# Minibinder mutations against a Parabacteroides DUF86 protein

The target is a DUF86 domain-containing protein from Parabacteroides.

Target sequence: MFDKNRIIDRCEQVVESIDLILHWSEAINTPEEFLLSPDSVLVFDGCVMRLQIIGESIKKIDDQTNGELLLSFPDVPWRKIIGLRNIISHEYSSIDEAIIFAIIKQSLLPWKSNVLRIITSLQ

Starting binder sequence: NDEEEKFFDYIIKAAERLFDKLKEAKKSGSSDEDIEIFADLVELLMEIASKVKIEGDQAEKLKKRFERLVEAYEEFMAQ

Folding the sequences together gives this model.
Amino acid sequence: MFDKNRIIDRCEQVVESIDLILHWSEAINTPEEFLLSPDSVLVFDGCVMRLQIIGESIKKIDDQTNGELLLSFPDVPWRKIIGLRNIISHEYSSIDEAIIFAIIKQSLLPWKSNVLRIITSLQ
Amino acid sequence: NDEEEKFFDYIIKAAERLFDKLKEAKKSGSSDEDIEIFADLVELLMEIASKVKIEGDQAEKLKKRFERLVEAYEEFMAQ
Repeated sequence: MFDKNRIIDRCEQVVESIDLILHWSEAINTPEEFLLSPDSVLVFDGCVMRLQIIGESIKKIDDQTNGELLLSFPDVPWRKIIGLRNIISHEYSSIDEAIIFAIIKQSLLPWKSNVLRIITSLQ
Repeated sequence: NDEEEKFFDYIIKAAERLFDKLKEAKKSGSSDEDIEIFADLVELLMEIASKVKIEGDQAEKLKKRFERLVEAYEEFMAQ
């Protein structure tokens, strides 16, 4: 039995991080735009940092629910999101602008939608 | 259209580059854990690509390139 309020707080942190990434990157329309200026490189680094935080938070949610909660939401590749944390920590040079761009444009909104569904399910 | 085709092309190229790094890591004797890290990212990108709908003039060529990537990846991981 897990503490629902702690899980909800972690889910809200995930939603906040997704919203920050989407906000910071809203003007980025191609991967190369991350590289055009020191300001856009800072946006890239912030997005990568938030993806690592998302991975860490998802890992903690999974651990604190004994691997049972996230199984109810199979449309999101939770294990691979947790894996982003490891890649960012250990193989940062392998994370480039195309990878981050793909995640931002295709994955973050579905992830957010499912995390919001988790929150609703616990209330 | 051109924008979805460009996005799809970006994803495939990124996945191909990471697959090359995965192959090099295995050849150089990296740990199974390190290899799994690269494999997870390649698989994530392939999943993203599979959800992008493309309809332009280059769509069939790009889809075949993606299919070849998936086949090569699965073959590599099975050995």

Nothing here rests on measurement: every structure and every effect on binding is a computed prediction.

## I11→T

The first candidate replaces I11, on binder helix 1, which rests against target A102. In the I11→T variant, predicted recognition of the target is better than in the starting design, and it becomes the reference, the best design so far and the base for further mutation.

T11 only grazes target A102, and binder Y10 loses its contact and hydrogen bond with target E32. These losses do not explain the gain.

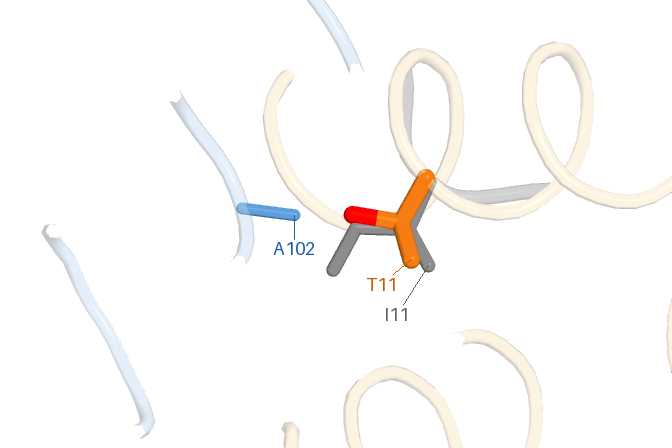
I11→T beside target A102, with the old side chain in gray, the new one in orange and the target in blue. Here and below, any dashes link polar atoms that lie close in one sampled model; only those that persist from model to model count as bonds in the text.

## Y10→D

In the reference, the ring of binder Y10 lies against target P31 and F101. Given Y10→D, binding is expected to be greatly improved, and this candidate becomes the reference.

D10 gives up the ring's contacts and sits near the like charge of target E32. However, binder K6 now forms a salt bridge with that glutamate and touches target T30. A short side chain at position 10 may let K6 settle into place, outweighing the repulsion.

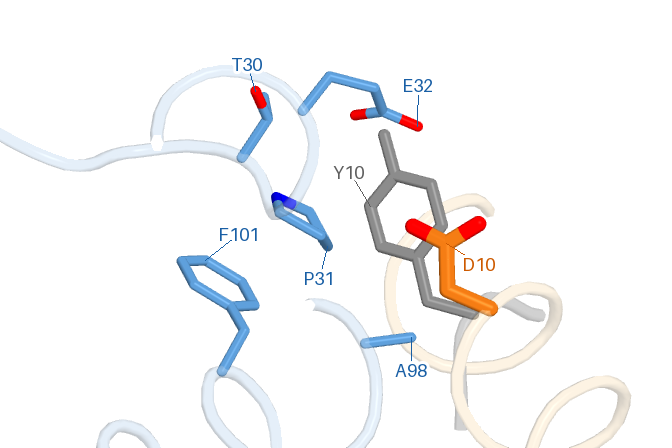
Y10→D with target T30, P31, E32, A98 and F101.

## E43→Y

E43, on binder helix 2, lies along target K80 and forms a salt bridge with it. Against the reference, E43→Y is predicted to bind more weakly, so E43 stays.

The tyrosine still touches target K80 but has no charge to pair with it. The lost salt bridge is the likely cost.

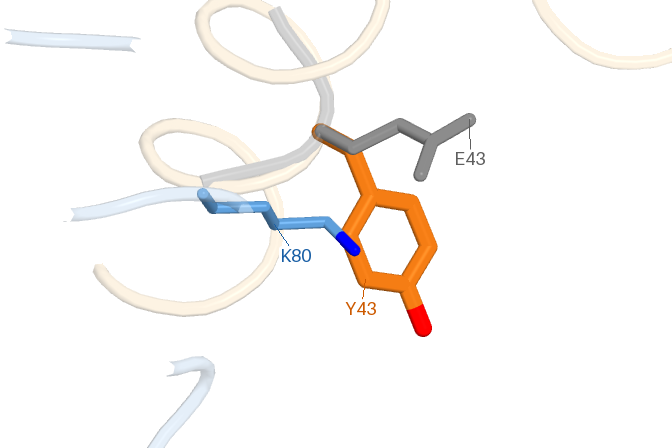
E43→Y next to target K80.

## D10→E

This mutation lengthens binder D10, near target E32, by one methylene group. In the D10→E variant, modelled recognition is poorer, and the reference stands.

E10 remains close to the like charge and reaches target P31, while binder K6 loses touch with target T30. Since the charge is unchanged, the extra length is the probable problem.

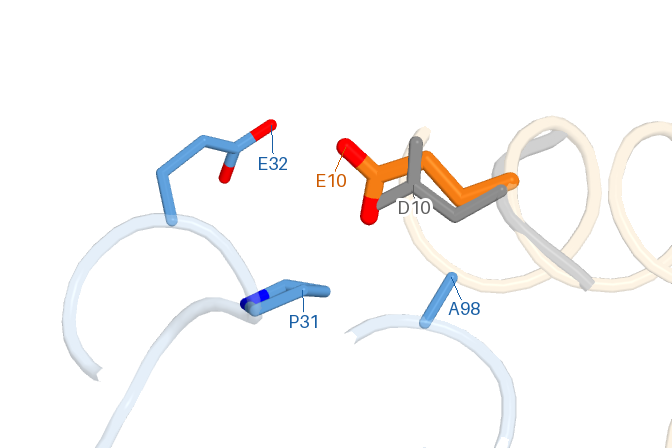
D10→E with target P31, E32 and A98.

## D10→M and R17→Y

Two residues on binder helix 1 change together: D10, near target E32, and R17, which forms a salt bridge with target D96. Given this pair, expected binding is greatly diminished, and neither mutation is kept.

M10 touches target P31 and A98, and Y17 trades the salt bridge for contact with target I95. Binder K6, K21 and F38 also part from target T30, S94 and E91, respectively. Both bulk at position 10 and the missing charge pair could contribute, and their effects cannot be separated here.

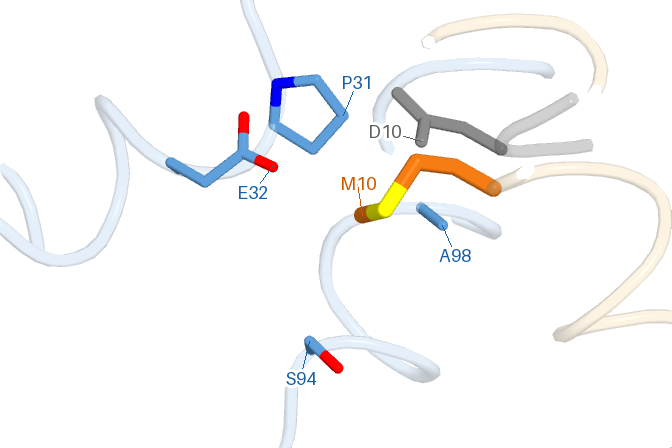
D10→M with target P31, E32, S94 and A98.

## F7→V

F7, on binder helix 1, nestles among target F101, A102, K105 and Q106. Compared with the reference, F7→V is computed to bind far more weakly and is dropped.

Of that patch, valine reaches only Q106. Binder A14 picks up target I99, but binder K6, K21 and L44 lose target T30, S94 and I103, respectively. The broad aromatic ring probably seats the binder against this target helix in a way that a small branched side chain cannot.

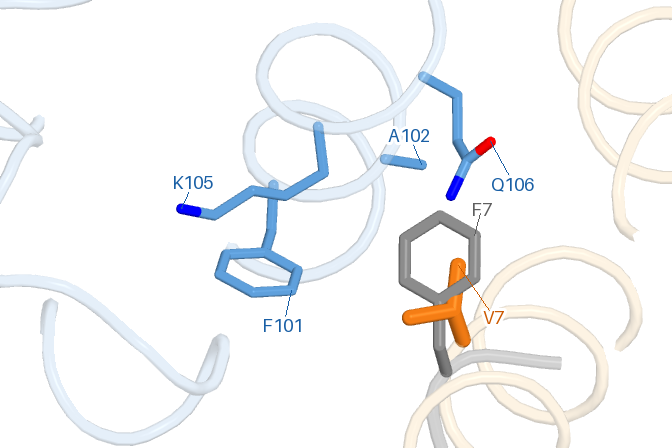
F7→V with target F101, A102, K105 and Q106.

## R17→L and D40→R

Binder R17 pairs with target D96, while D40, on binder helix 2, forms a salt bridge with target R79 and touches target K80. In the double variant, predicted recognition is far poorer, so the reference is unchanged.

The complex cannot be modelled reliably, which leaves the new contacts unknown. Leucine cannot form a salt bridge, and arginine at position 40 would face a positive patch. Either change, or both, could be responsible.

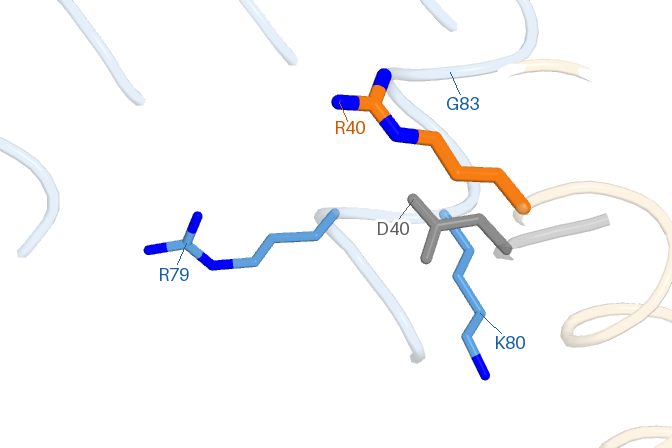
D40→R with target R79, K80 and G83.

## E36→Q

E36, on binder helix 2, also forms a salt bridge with target R79. Given E36→Q, expected binding is essentially unaltered, and E36 is retained.

The neutral glutamine only brushes target R79. This salt bridge seems dispensable, perhaps because binder D40 already pairs with the same arginine.

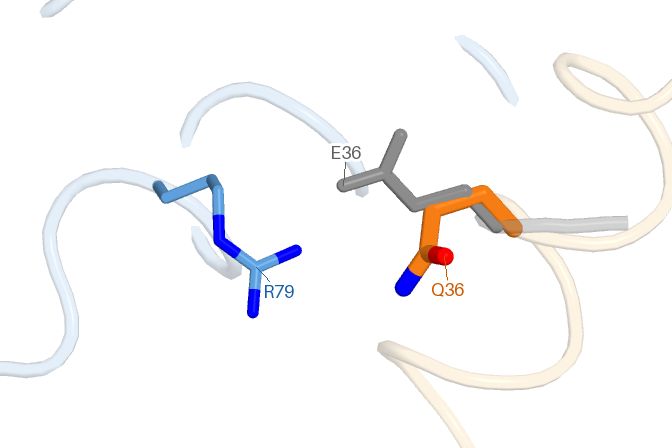
E36→Q next to target R79.

## D34→K and I37→D

Both mutations lie on binder helix 2, where D34 has no consistent target contact and I37 leans on target N86 and I87. Relative to the reference, the pair gives stronger predicted binding, and both are carried forward in the new reference.

K34 lies against target E91 and forms a salt bridge with it. D37 keeps the isoleucine's partners, adds target G83 and hydrogen-bonds to target N86. Binder F38 also gains target S94, and binder L41 gains target L84. Better matching of charges and polar groups plausibly explains the result, though neither mutation can take the credit alone.

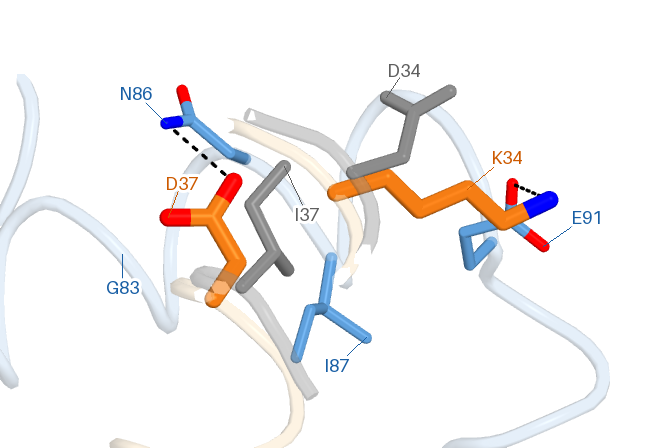
D34→K and I37→D with target G83, N86, I87 and E91.

## F38→Y and I48→S

On binder helix 2, F38 contacts target I87, E91 and S94, and I48 contacts target A102, I103 and Q106. In the variant with both mutations, predicted recognition is about the same, and the pair is not adopted.

Y38 keeps the ring's contacts and adds hydrogen bonds to target E91 and S94. S48 retains only target Q106, which binder K51 now also touches, hydrogen-bonding to its backbone. Polar gains may offset nonpolar losses, or neither may matter much.

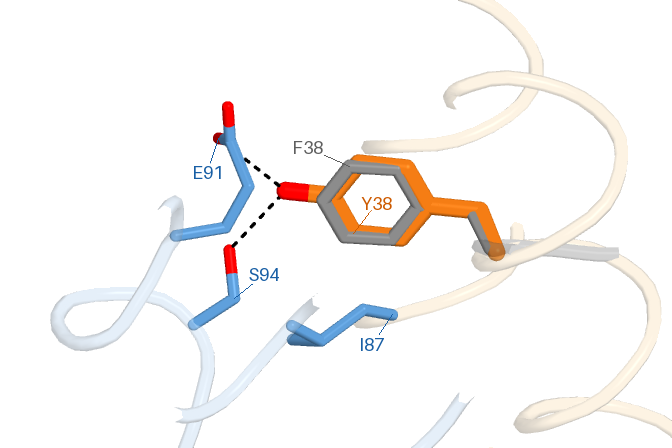
F38→Y with target I87, E91 and S94.

## D37→S

Binder D37 sits against target G83, N86 and I87, with a hydrogen bond to the asparagine. Given D37→S, binding is expected to be roughly unaltered, so D37 remains.

Serine preserves the hydrogen bond and still touches target G83 and I87. This suggests that a small polar side chain suffices here, with or without a negative charge.

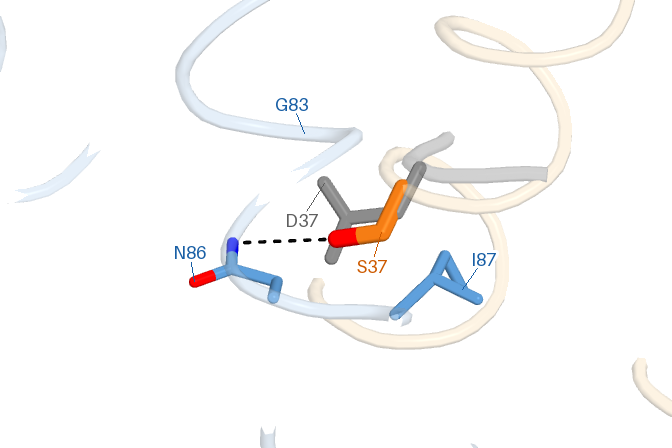
D37→S with target G83, N86 and I87.

## E33→N

E33, near the start of binder helix 2, also hydrogen-bonds to target N86. E33→N and the reference are about equivalent in predicted binding, and the reference stays.

The shorter asparagine has no lasting contact with the target, so the lost hydrogen bond appears to contribute little.

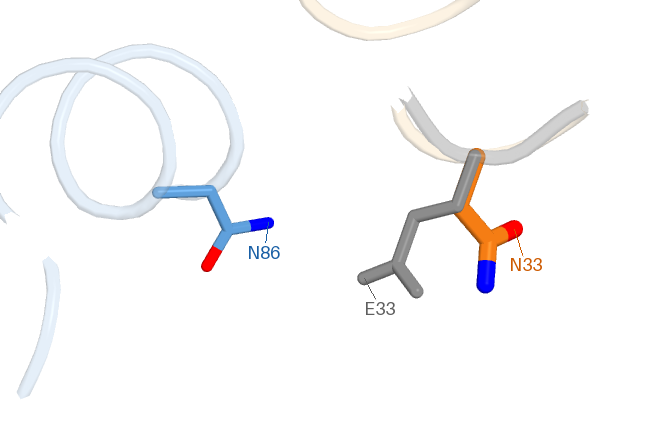
E33→N near target N86.

## E33→D

This candidate shortens binder E33, the same partner of target N86, while keeping its charge. In the E33→D variant, modelled recognition is intact but no better, and the mutation is not kept.

Aspartate likewise makes no stable target contact. Taken with the asparagine result, this implies that neither reach nor charge matters much at position 33.

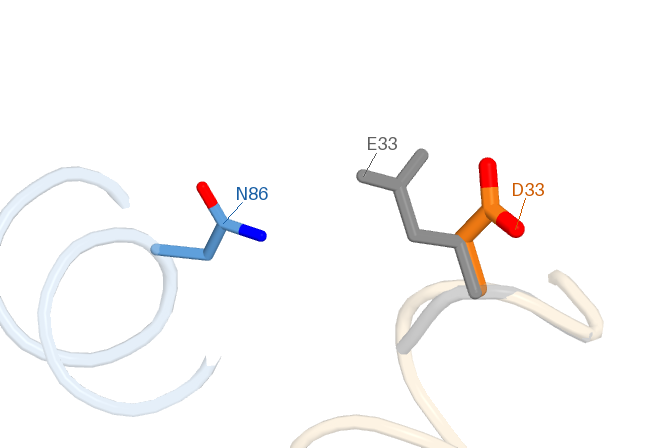
E33→D near target N86.

## L18→Y and D37→Y

L18, on binder helix 1, touches target I99, and binder D37 fits against target G83, N86 and I87. Given tyrosine at both positions, expected binding is diminished, and the candidate is set aside.

Y18 leaves target I99 for S94 and D96, making backbone hydrogen bonds there. Y37 contacts target N86, I87 and E91, and its hydrogen bond goes to target H90 instead of N86. Meanwhile, binder F38 loses target I87 and E91, and binder L41 loses target L84. One or both bulky rings may make their new contacts by displacing existing packing.

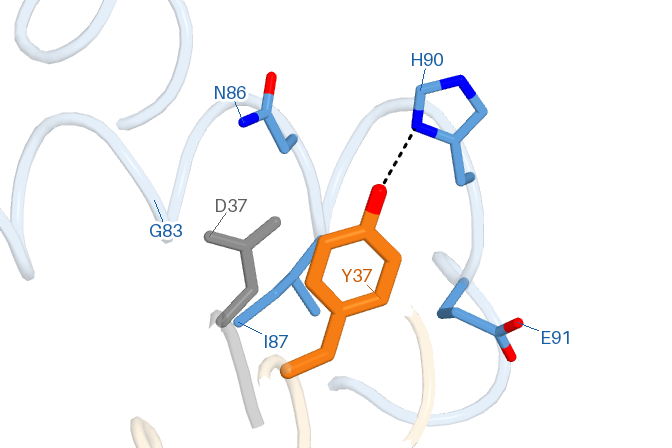
D37→Y with target G83, N86, I87, H90 and E91.

## E36→L

In the current reference, binder E36 makes only glancing contact with target R79. Set against it, E36→L is computed to bind about equally well and is not carried forward.

Leucine skims target R79 just as lightly. With an amide and a hydrocarbon each tolerated in place of the acid, position 36 looks peripheral.

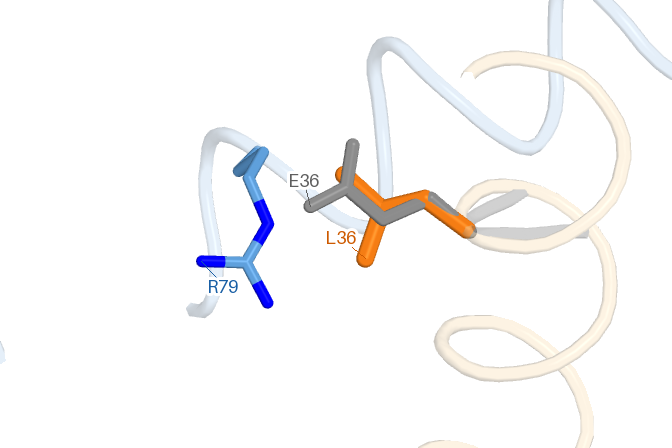
E36→L next to target R79.

## D57→E

D57 lies on binder helix 3 and has no regular partner on the target. In the D57→E variant, predicted recognition is essentially unchanged, and the reference holds.

E57 finds no partner either, as might be expected of a conservative mutation away from the interface.

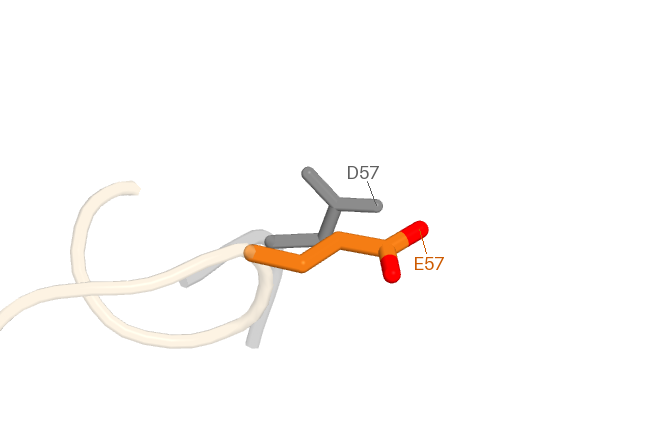
D57→E, with no target residue close enough to be drawn.

## F38→Y

Binder F38, against target I87, E91 and S94, now changes on its own. Given F38→Y, expected binding is more or less unaltered, and F38 stays.

The ring keeps its contacts, and the hydroxyl again hydrogen-bonds to target E91 and S94. Those bonds may merely replace ones made with water. Since tyrosine alone brings no clear gain, I48→S probably costs little in the earlier pair.

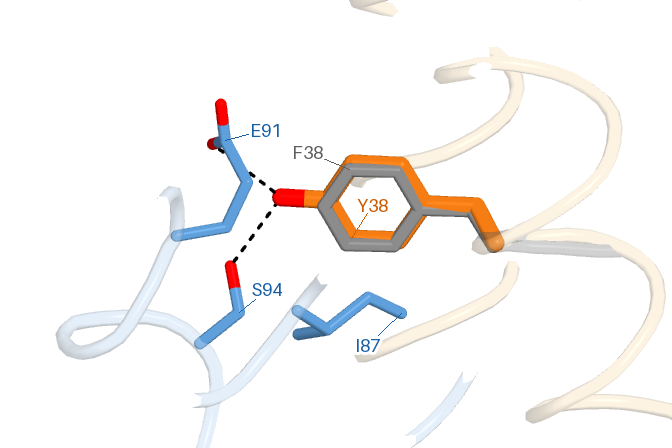
F38→Y beside target I87, E91 and S94.

## L45→M

L45, on binder helix 2, rests on target I99. Versus the reference, L45→M is about equivalent in predicted binding and is not adopted.

Methionine keeps that contact and extends to target I103. Either nonpolar side chain seems to suit this patch, with methionine's flexibility perhaps offsetting its added reach.

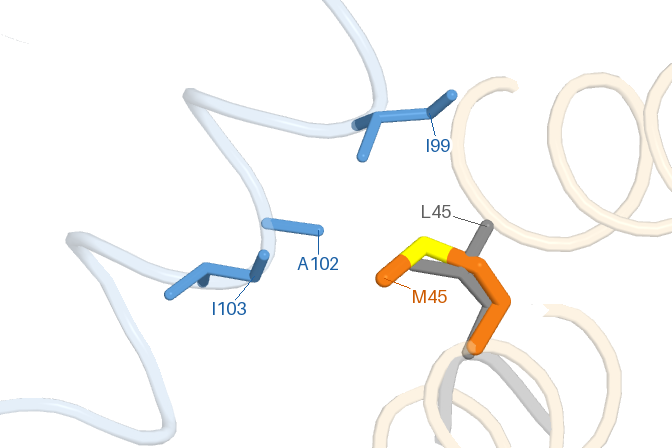
L45→M with target I99, A102 and I103.

## Final design: Y10→D, I11→T, D34→K and I37→D

The best design overall carries these four mutations and is predicted to bind far better than the starting design, with a confidently modelled interface.

Final binder sequence: NDEEEKFFDDTIKAAERLFDKLKEAKKSGSSDEKIEDFADLVELLMEIASKVKIEGDQAEKLKKRFERLVEAYEEFMAQ

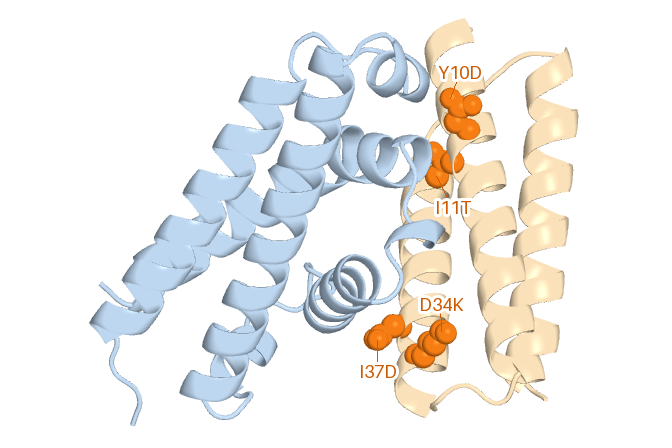
The whole final complex, with the target in pale blue, the binder in pale orange and the side chains that differ from the start as orange spheres.

## What the predictions favor

On binder helix 1, the predictions favor a large aromatic residue at position 7, against target F101, A102, K105 and Q106. They prefer threonine to isoleucine at 11, and a short aspartate at 10, which seems to let binder K6 reach target T30 and E32. Nonpolar binder residues L18, L41, L44, L45 and I48 cover target L84, I87, I99, A102 and I103, although L41 and L44 are untested.

Around this core, the favored design matches the target's charges: binder R17 with target D96, binder K34 with target E91, binder D40 with target R79, and binder E43 with target K80. Of these, only E43 is tested alone. Binder position 37 suits a small polar residue that hydrogen-bonds to target N86, position 38 accepts phenylalanine or tyrosine, and position 45 accepts leucine or methionine. Binder positions 33, 36 and 57 tolerate the mutations tried.

The predictions argue against shrinking binder F7, putting a longer side chain at position 10 or giving up the salt bridge at 43. On the less certain evidence of paired mutations, they also disfavor removing or reversing the charges at 17 and 40, and placing bulky rings at 18 and 37.